The target was a histone acetyltransferase from Halobacteria, possibly a single domain of it.

Target sequence: MRQCDGFPLGGVPIVRTLVKQREGLGETMPSSVPIDEPFPSQLYIDASRLRNALEWFDFDDPAYDPIPVLHIEDEFVLSDGHTRAFLAHLAGATTIEIVPDPDQQELNIPLYRECVDWCRNESVTQVADLAGRVVSRDTFLEQWVARCQASPLYDEG

Starting minibinder sequence: MKAEKLIKHFEKMAKKILKNEAKKYADEIKEFEDILKKLEKMKGKERKKLAKKEIKEADESSRKTKSSKFLRLVDMFRAILNLYRFEDDDE

Backbone model:
Amino acid sequence: MRQCDGFPLGGVPIVRTLVKQREGLGETMPSSVPIDEPFPSQLYIDASRLRNALEWFDFDDPAYDPIPVLHIEDEFVLSDGHTRAFLAHLAGATTIEIVPDPDQQELNIPLYRECVDWCRNESVTQVADLAGRVVSRDTFLEQWVARCQASPLYDEG
Amino acid sequence: MKAEKLIKHFEKMAKKILKNEAKKYADEIKEFEDILKKLEKMKGKERKKLAKKEIKEADESSRKTKSSKFLRLVDMFRAILNLYRFEDDDE
């Protein structure tokens, strides 16, 4: 089962760092960061995705794909994996594993920044702040996805 | 399965808090446990209605607590309530 719960632009292309000399020097991923450091880029958790993730998530030994992030203005921003990060929070994690989003050159960075600003405006600035924001799939589509698609920035990305 | 795995994790962490963090959360933990047991035995729209009613008090508890471990327990409870609140009637 895929651990995908993110923004509509999907895909998990692997940025292959081939066996070059520089790969050994430049490899820093995945990294481990405090769980309260990355900023959410969505206001809600889709209840159906959370329910699906609970089928495979092991609270006694959490194992999940590293969480994709963007680096915007010196801050880590979750670009996907909000459900995984939220489950790690519920499991008691103080850190999470992150990786640079492999699709970041295809992502609409201005829109992600706007989404983070919307989250900040509602005091959603860390993964734990999503705890009261688990909503139905219909609400997630109507109140979040549609909002993002209605942004003037959506078409410019 | 609905919320069962998360409820089991909740109970495990609740026992840990009761053992390690003094008695001041015992009444709130007991109330959460009673609500979860009731929800597990209910079905359909009545379960959704109770979960919807209880989420308001759980949100209030999250704003009052200063213990990070108890806050995480409240966050688990809130997630469980919303999973019931938004469950499909076929489940």

All structures and binding outcomes here were computed, and none was checked by experiment.

## Round 1: three tyrosines

Asp75Tyr, Ala79Tyr and Leu83Tyr together gave a binder predicted to be far looser than the starting design. These helix 4 positions had all met the target: Asp75 hydrogen-bonded to its His89, Ala79 sat against its Phe86, and Leu83 lay against its Ala47, Leu50 and Arg51. The variant could not be placed reliably on the target. The bulky rings may have overcrowded a close-fitting face, though no single change could be blamed.

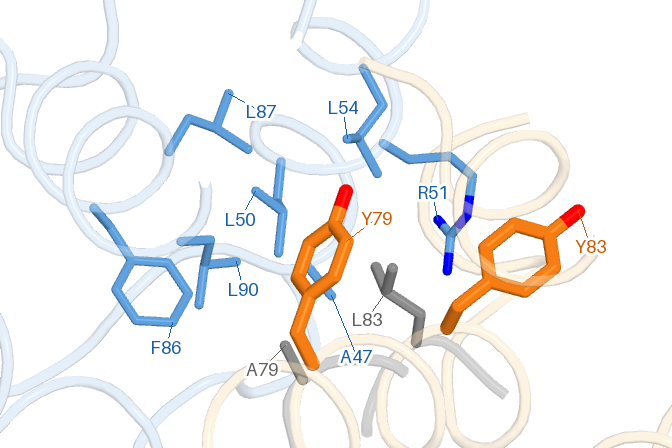
Ala79Tyr and Leu83Tyr laid onto the earlier pose, with old side chains gray, new ones orange, and target residues including Leu50, Arg51 and Phe86 blue. In every panel, a dashed line is a polar contact in that particular model; the text counts only contacts that most of the models share.

## Round 2: position 12

When the binder took on Lys12Trp, its predicted engagement with the target was impaired. Lys12, on helix 1, had formed a salt bridge with target Asp60, whereas the uncharged tryptophan found no lasting partner. Binder Arg72 also traded its packing against target Leu90 for a hydrogen bond to the Ala93 backbone. The missing charge pair was the likeliest cause, and the starting design remained the current lead.

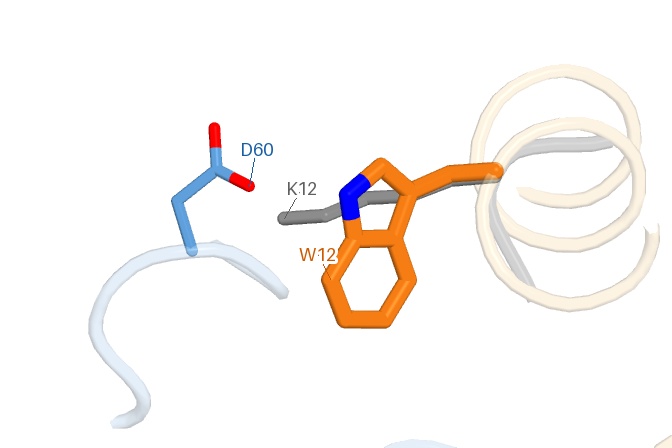
Lys12Trp beside target Asp60.

## Round 3: positions 1, 6 and 83

The Met1Phe, Leu6Phe and Leu83Gln variant was expected to bind far less avidly than the current lead. Met1 had made no stable contact, but Leu6 on helix 1 had rested against target Phe59 and Leu90, and Leu83 against the target helix carrying Leu50. No dependable bound structure emerged. A larger ring at position 6 or a polar amide at 83 could each have disturbed this largely nonpolar packing.

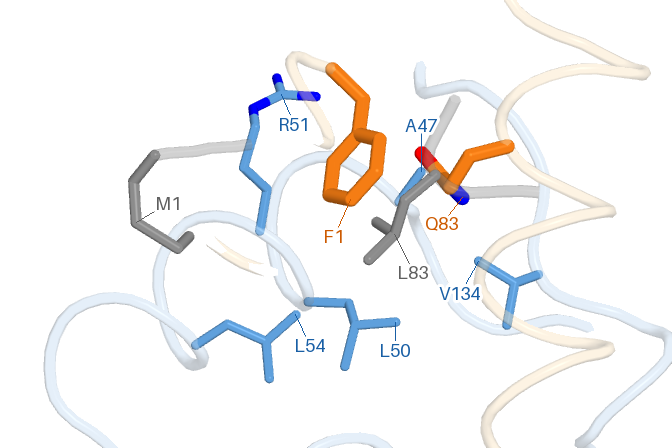
Leu83Gln and Met1Phe, with target Ala47, Leu50, Arg51, Leu54 and Val134.

## Round 4: position 2

With Lys2Ala in place, modelled binding was stronger than for the current lead. Lys2, at the start of helix 1, had only grazed target Arg51 and Leu54, and alanine settled against them, although binder Lys5 lost contact with target Phe59. Removing a long, positive side chain beside an arginine probably eased repulsion and allowed a closer fit. The change was carried forward.

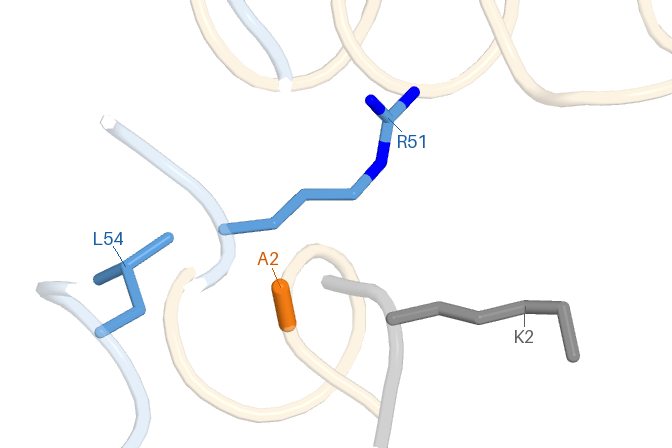
Lys2Ala beside target Arg51 and Leu54.

## Round 5: positions 72, 78 and 87

Arg72Glu, Arg78His and Glu87Asp gave a binder predicted to be much looser than the current lead. On helix 4, Arg72 had hydrogen-bonded to the backbone of target His89 and lain across His89, Leu90 and Gly92. Glutamate, shorter and unable to donate that bond, only skimmed the site. His78 kept little of the arginine's contact with target Ala131, while loop position 87 still just brushed target Arg51. Losing the arginines seemed the likely cause, but their effects were not separated.

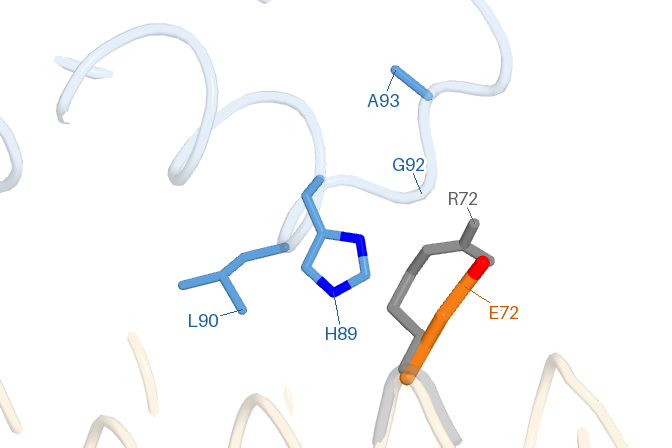
Arg72Glu near target His89, Leu90, Gly92 and Ala93.

## Round 6: position 75

Once the binder carried Asp75Phe, its computed engagement was severely impaired. The phenylalanine lay against target Ala128 and Ala131 but gave up the aspartate's hydrogen bond to target His89. Because this change came alone, it suggested that a compact polar partner for the histidine was worth more here than added hydrophobic surface.

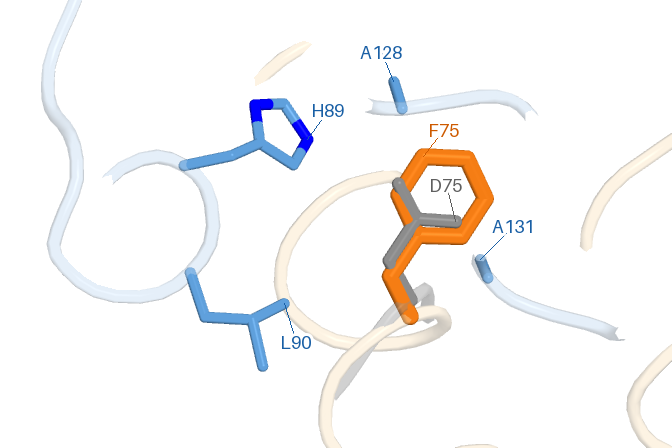
Asp75Phe among target His89, Leu90, Ala128 and Ala131.

## Round 7: positions 5, 72 and 76

The Lys5Arg, Arg72Ala and Met76Tyr variant was predicted to bind much less avidly than the current lead. On helix 1, Arg5 bonded to the target backbone at Leu54 and Glu55, where lysine had reached Leu54 and Phe57. Ala72 retained none of the arginine's contacts. Met76 on helix 4 had leaned on target Leu90, and tyrosine additionally reached target Phe59 and bonded to the Leu90 backbone, while binder His9 lost its own bond there. Shortening Arg72 or displacing His9 may have outweighed the gains.

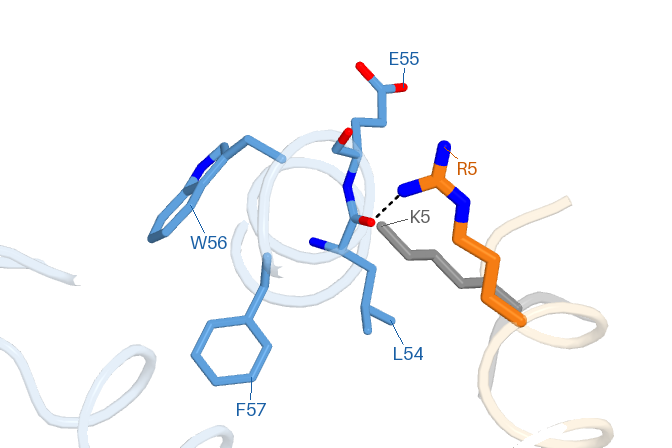
Lys5Arg beside target Leu54, Glu55, Trp56 and Phe57.

## Round 8: positions 9, 78 and 88

With His9Ala, Arg78Met and Asp88Thr in place, predicted binding was weaker than for the current lead. Ala9 still touched target Phe59 but could not replace the histidine's hydrogen bond to the Leu90 backbone, and binder Arg72 lost its bond to the target's His89 backbone. Met78 kept contact with target Ala131 and added Gly132, while loop position 88 stayed off the interface. The lost hydrogen bonds offered the simplest explanation.

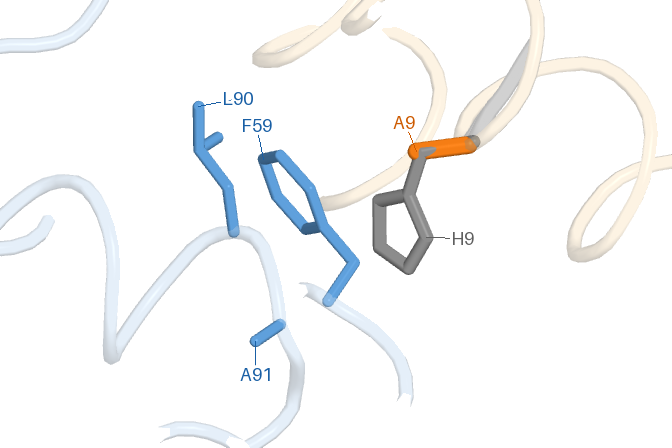
His9Ala beside target Phe59, Leu90 and Ala91.

## Round 9: positions 75, 78 and 83

Asp75Gly, Arg78Leu and Leu83Met produced a binder computed to be far looser than the current lead. The original residues had tied helix 4 to target His89, Ala131, Leu50 and Arg51, and the variant's placement was too uncertain to read new contacts. Glycine removed a hydrogen-bonding side chain and tends to destabilize helices, so it was a plausible cause, though the other changes may have contributed.

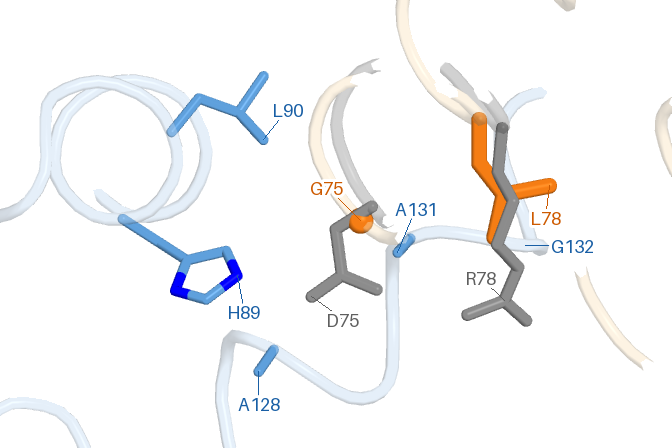
Asp75Gly and Arg78Leu laid onto the earlier pose, with target His89, Leu90, Ala128, Ala131 and Gly132.

## Round 10: positions 75, 76 and 82

When the binder took on Asp75Asn, Met76Ile and Asn82Ala, its predicted engagement was enhanced. Each helix 4 position kept its target partners: Asn75 bonded to His89 and touched Ala131, Ile76 met Leu90, and Ala82 met Val134. Elsewhere, binder Leu6 exchanged target Leu90 for Leu54, against which binder Lys5 no longer packed. Binder Phe86 gained contact with target Ala47 and lost a backbone hydrogen bond to target Arg51.

The contacts did not clearly explain the gain, though compact nonpolar side chains may have suited target Leu90 and Val134. All three changes joined Lys2Ala in the current lead.

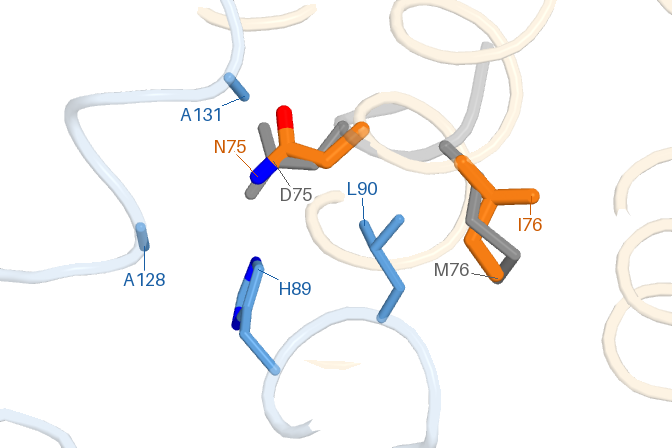
Asp75Asn and Met76Ile with target His89, Leu90, Ala128 and Ala131.

## Round 11: positions 43, 57 and 86

The Lys43Gly, Glu57Lys and Phe86Asn variant was expected to bind about as well as the current lead. Binder positions 43, in a loop, and 57, on helix 3, lay off the interface. On helix 4, Asn86 lost the ring's contact with target Ala47, stayed against Val135 and Ser136, and hydrogen-bonded to the target backbone at Val134 and Ser136. Binder Arg85 also bonded to the Val134 backbone. Polar contacts apparently made up for lost packing, but the changes were not kept.

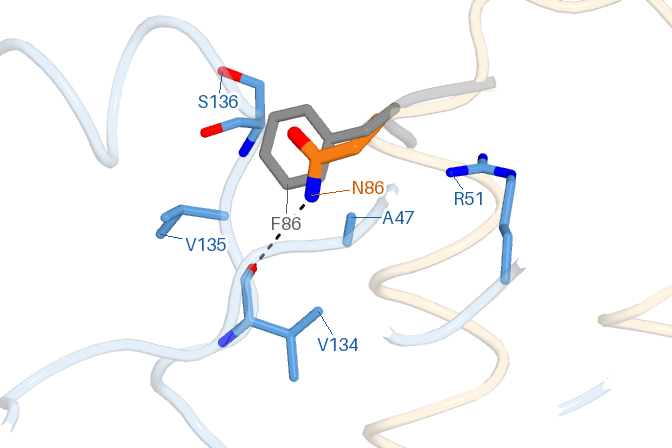
Phe86Asn with target Ala47, Arg51, Val134, Val135 and Ser136.

## Round 12: positions 59, 78 and 91

With Asp59Lys, Arg78Met and Glu91Gln in place, modelled binding was about the same as for the current lead. From helix 3, Lys59 hydrogen-bonded to the backbone of target Gly132, which aspartate had scarcely reached. Met78 added Gly132 to its contact with target Ala131, and the binder's last residue lost a faint touch on target Arg51. The extra contacts brought no evident benefit, and the current lead stood.

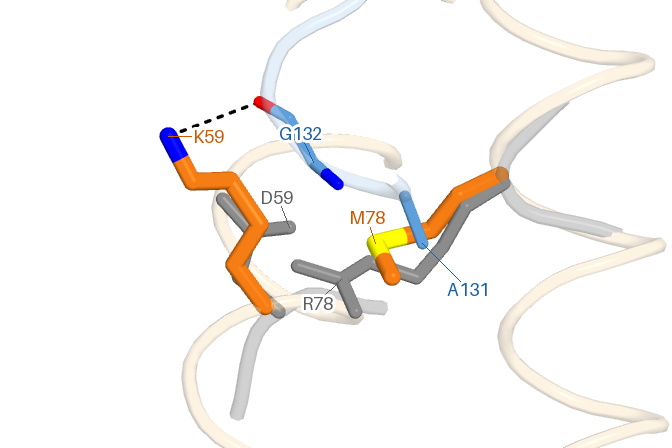
Arg78Met and Asp59Lys beside target Ala131 and Gly132.

## Round 13: position 63

Arg63Lys left the binder predicted to be on par with the current lead. Neither side chain at this helix 3 position held on to the target, although binder Lys5 picked up contact with target Phe59. The result fitted a charge-preserving swap outside the interface, and it was not adopted.

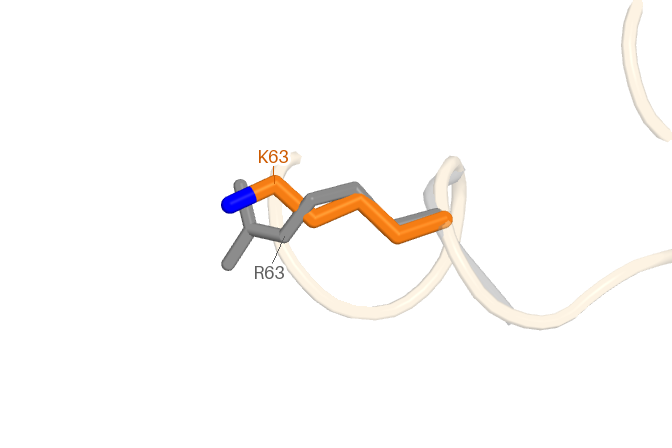
Arg63Lys, with no target residue near enough to show.

## Round 14: positions 21, 86 and 87

Once the binder carried Glu21Tyr, Phe86Asn and Glu87Gln, its computed engagement was greatly impaired. Loop position 21 stayed clear of the target. Asn86 bonded to the target's Val134 backbone and touched Val135 but missed Ser136, and Gln87 lost the glutamate's slight contact with target Arg51. Further away, binder Arg72 let go of target His89, and binder Ala2 of target Leu54. Since Phe86Asn had been tolerated in round 11, the other changes or the combination were more likely responsible.

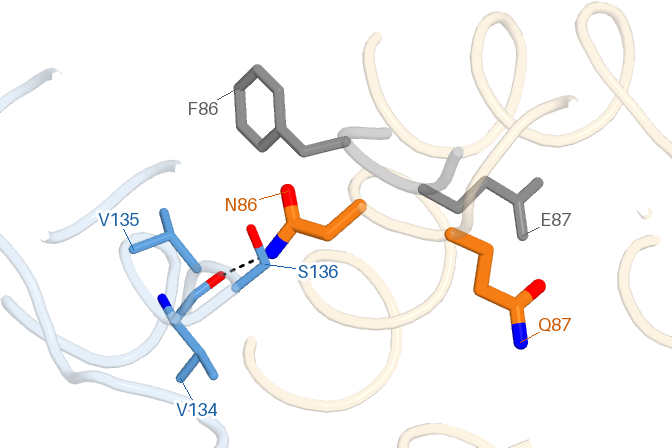
Phe86Asn and Glu87Gln near target Val134, Val135 and Ser136, with the old binder laid onto the new pose.

## Round 15: position 5

The Lys5Val variant was predicted to bind about as well as the current lead. Valine gave up the lysine's hydrogen bonds to the target backbone at Leu54 and Phe57 and rested against target Phe59 instead, while binder Phe86 lost contact with target Ala47. Those bonds therefore seemed replaceable by nonpolar packing. The current lead kept its lysine.

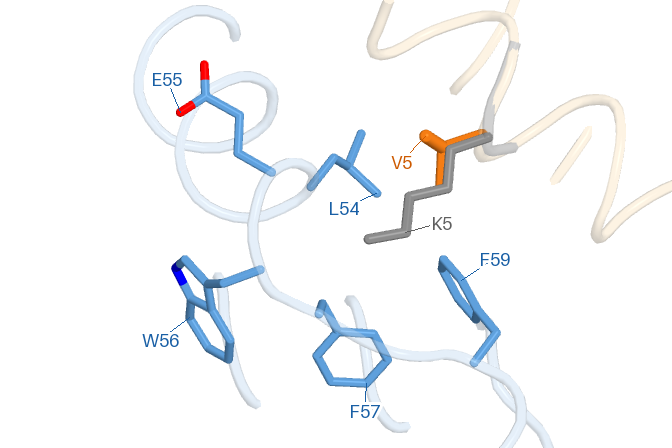
Lys5Val with target residues including Leu54, Phe57 and Phe59.

## Round 16: position 91

With Glu91Gln alone in place, expected binding was about the same as for the current lead. Only the terminal glutamate's glancing contact with target Arg51 disappeared, suggesting that this charge contributed little. The change was not carried forward.

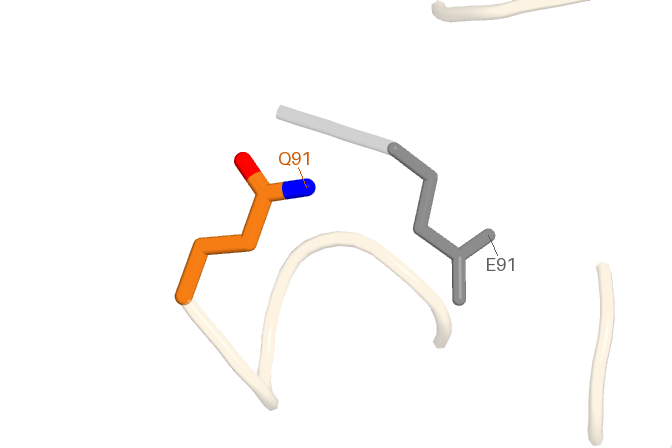
Glu91Gln, with the old binder laid onto the new pose and no target residue close enough to draw.

## Round 17: positions 9, 78 and 89

His9Ala, Arg78Met and Asp89Pro gave a binder predicted to be far looser than the current lead. His9 had sat against target Phe59 and Ala91 and bonded to the Leu90 backbone, Arg78 had touched target Ala131, and Asp89 in the binder's tail had lacked a regular partner. No trustworthy pose was found. With Arg78Met tolerated in round 12, suspicion fell on the missing histidine, perhaps compounded by proline constraining the tail.

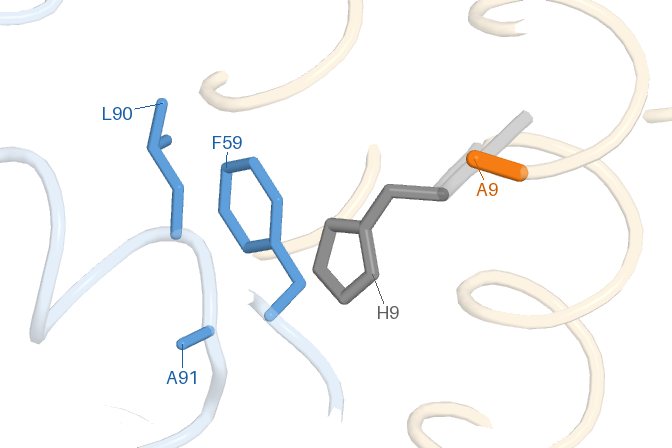
His9Ala laid onto the earlier pose, beside target Phe59, Leu90 and Ala91.

## Round 18: positions 9, 16 and 78

When the binder took on His9Ala, Lys16Asn and Arg78Met, its modelled engagement was severely impaired. Ala9 retained only target Phe59, Met78 left target Ala131, and position 16 on helix 1 had no lasting contact before or after. Binder Arg72 also lost its bond to the target's His89 backbone, and binder Ala79 parted from target Phe86. Every variant containing His9Ala had fared worse, which pointed to the histidine, but Arg78Met had always accompanied it.

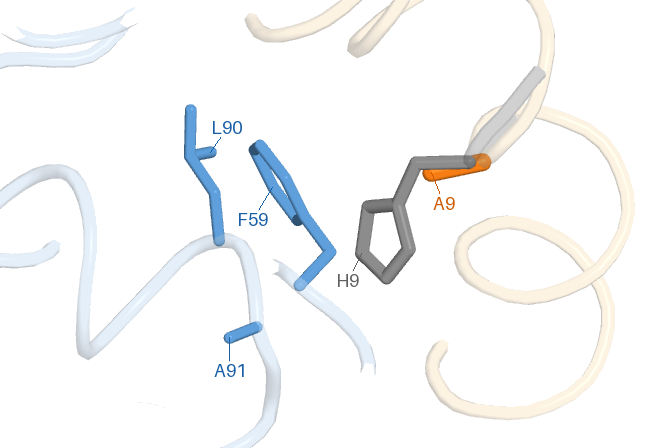
His9Ala with target Phe59, Leu90 and Ala91.

## The resulting design

The best design came from round 10 and carried Lys2Ala, Asp75Asn, Met76Ile and Asn82Ala. It was predicted to bind far better than the starting design, with a confidently modelled interface.

Final sequence: MAAEKLIKHFEKMAKKILKNEAKKYADEIKEFEDILKKLEKMKGKERKKLAKKEIKEADESSRKTKSSKFLRLVNIFRAILALYRFEDDDE

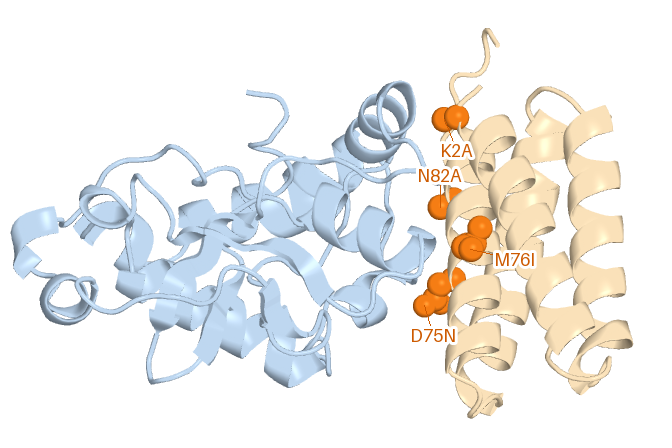
The final complex, with the target pale blue, the binder pale orange and the side chains that differ from the start as orange spheres.

## What the predictions favored

Binder helices 1 and 4 carried the interface. On helix 1, the predictions favored a small residue at position 2 beside target Arg51 and Leu54, and a positive one at 12 opposite target Asp60. Less directly, they supported histidine at 9, bonded to the target's Leu90 backbone. Leucine at 6 supplied nonpolar packing, and position 5 accepted lysine or valine.

On helix 4, they favored arginine at 72 to reach the target's His89 backbone, and a compact hydrogen-bonding residue at 75 for the same histidine. The best design paired these with modest nonpolar side chains at 76, 79, 82 and 83, facing target Leu90, Phe86, Val134 and Leu50 respectively. Methionine at binder position 78 and asparagine at 86 were each tolerated in only one combination.

The clearest things to avoid were aromatic replacements for the polar residues at 12 and 75. Combined changes also argued against removing His9 or Arg72, replacing Leu83, and putting tyrosines or glycine on the binding face of helix 4. Extra contact with the target's loop from Gly132 to Ser136 brought no predicted gain, whereas variants that lost hydrogen bonds around target His89 and Leu90 consistently fared worse.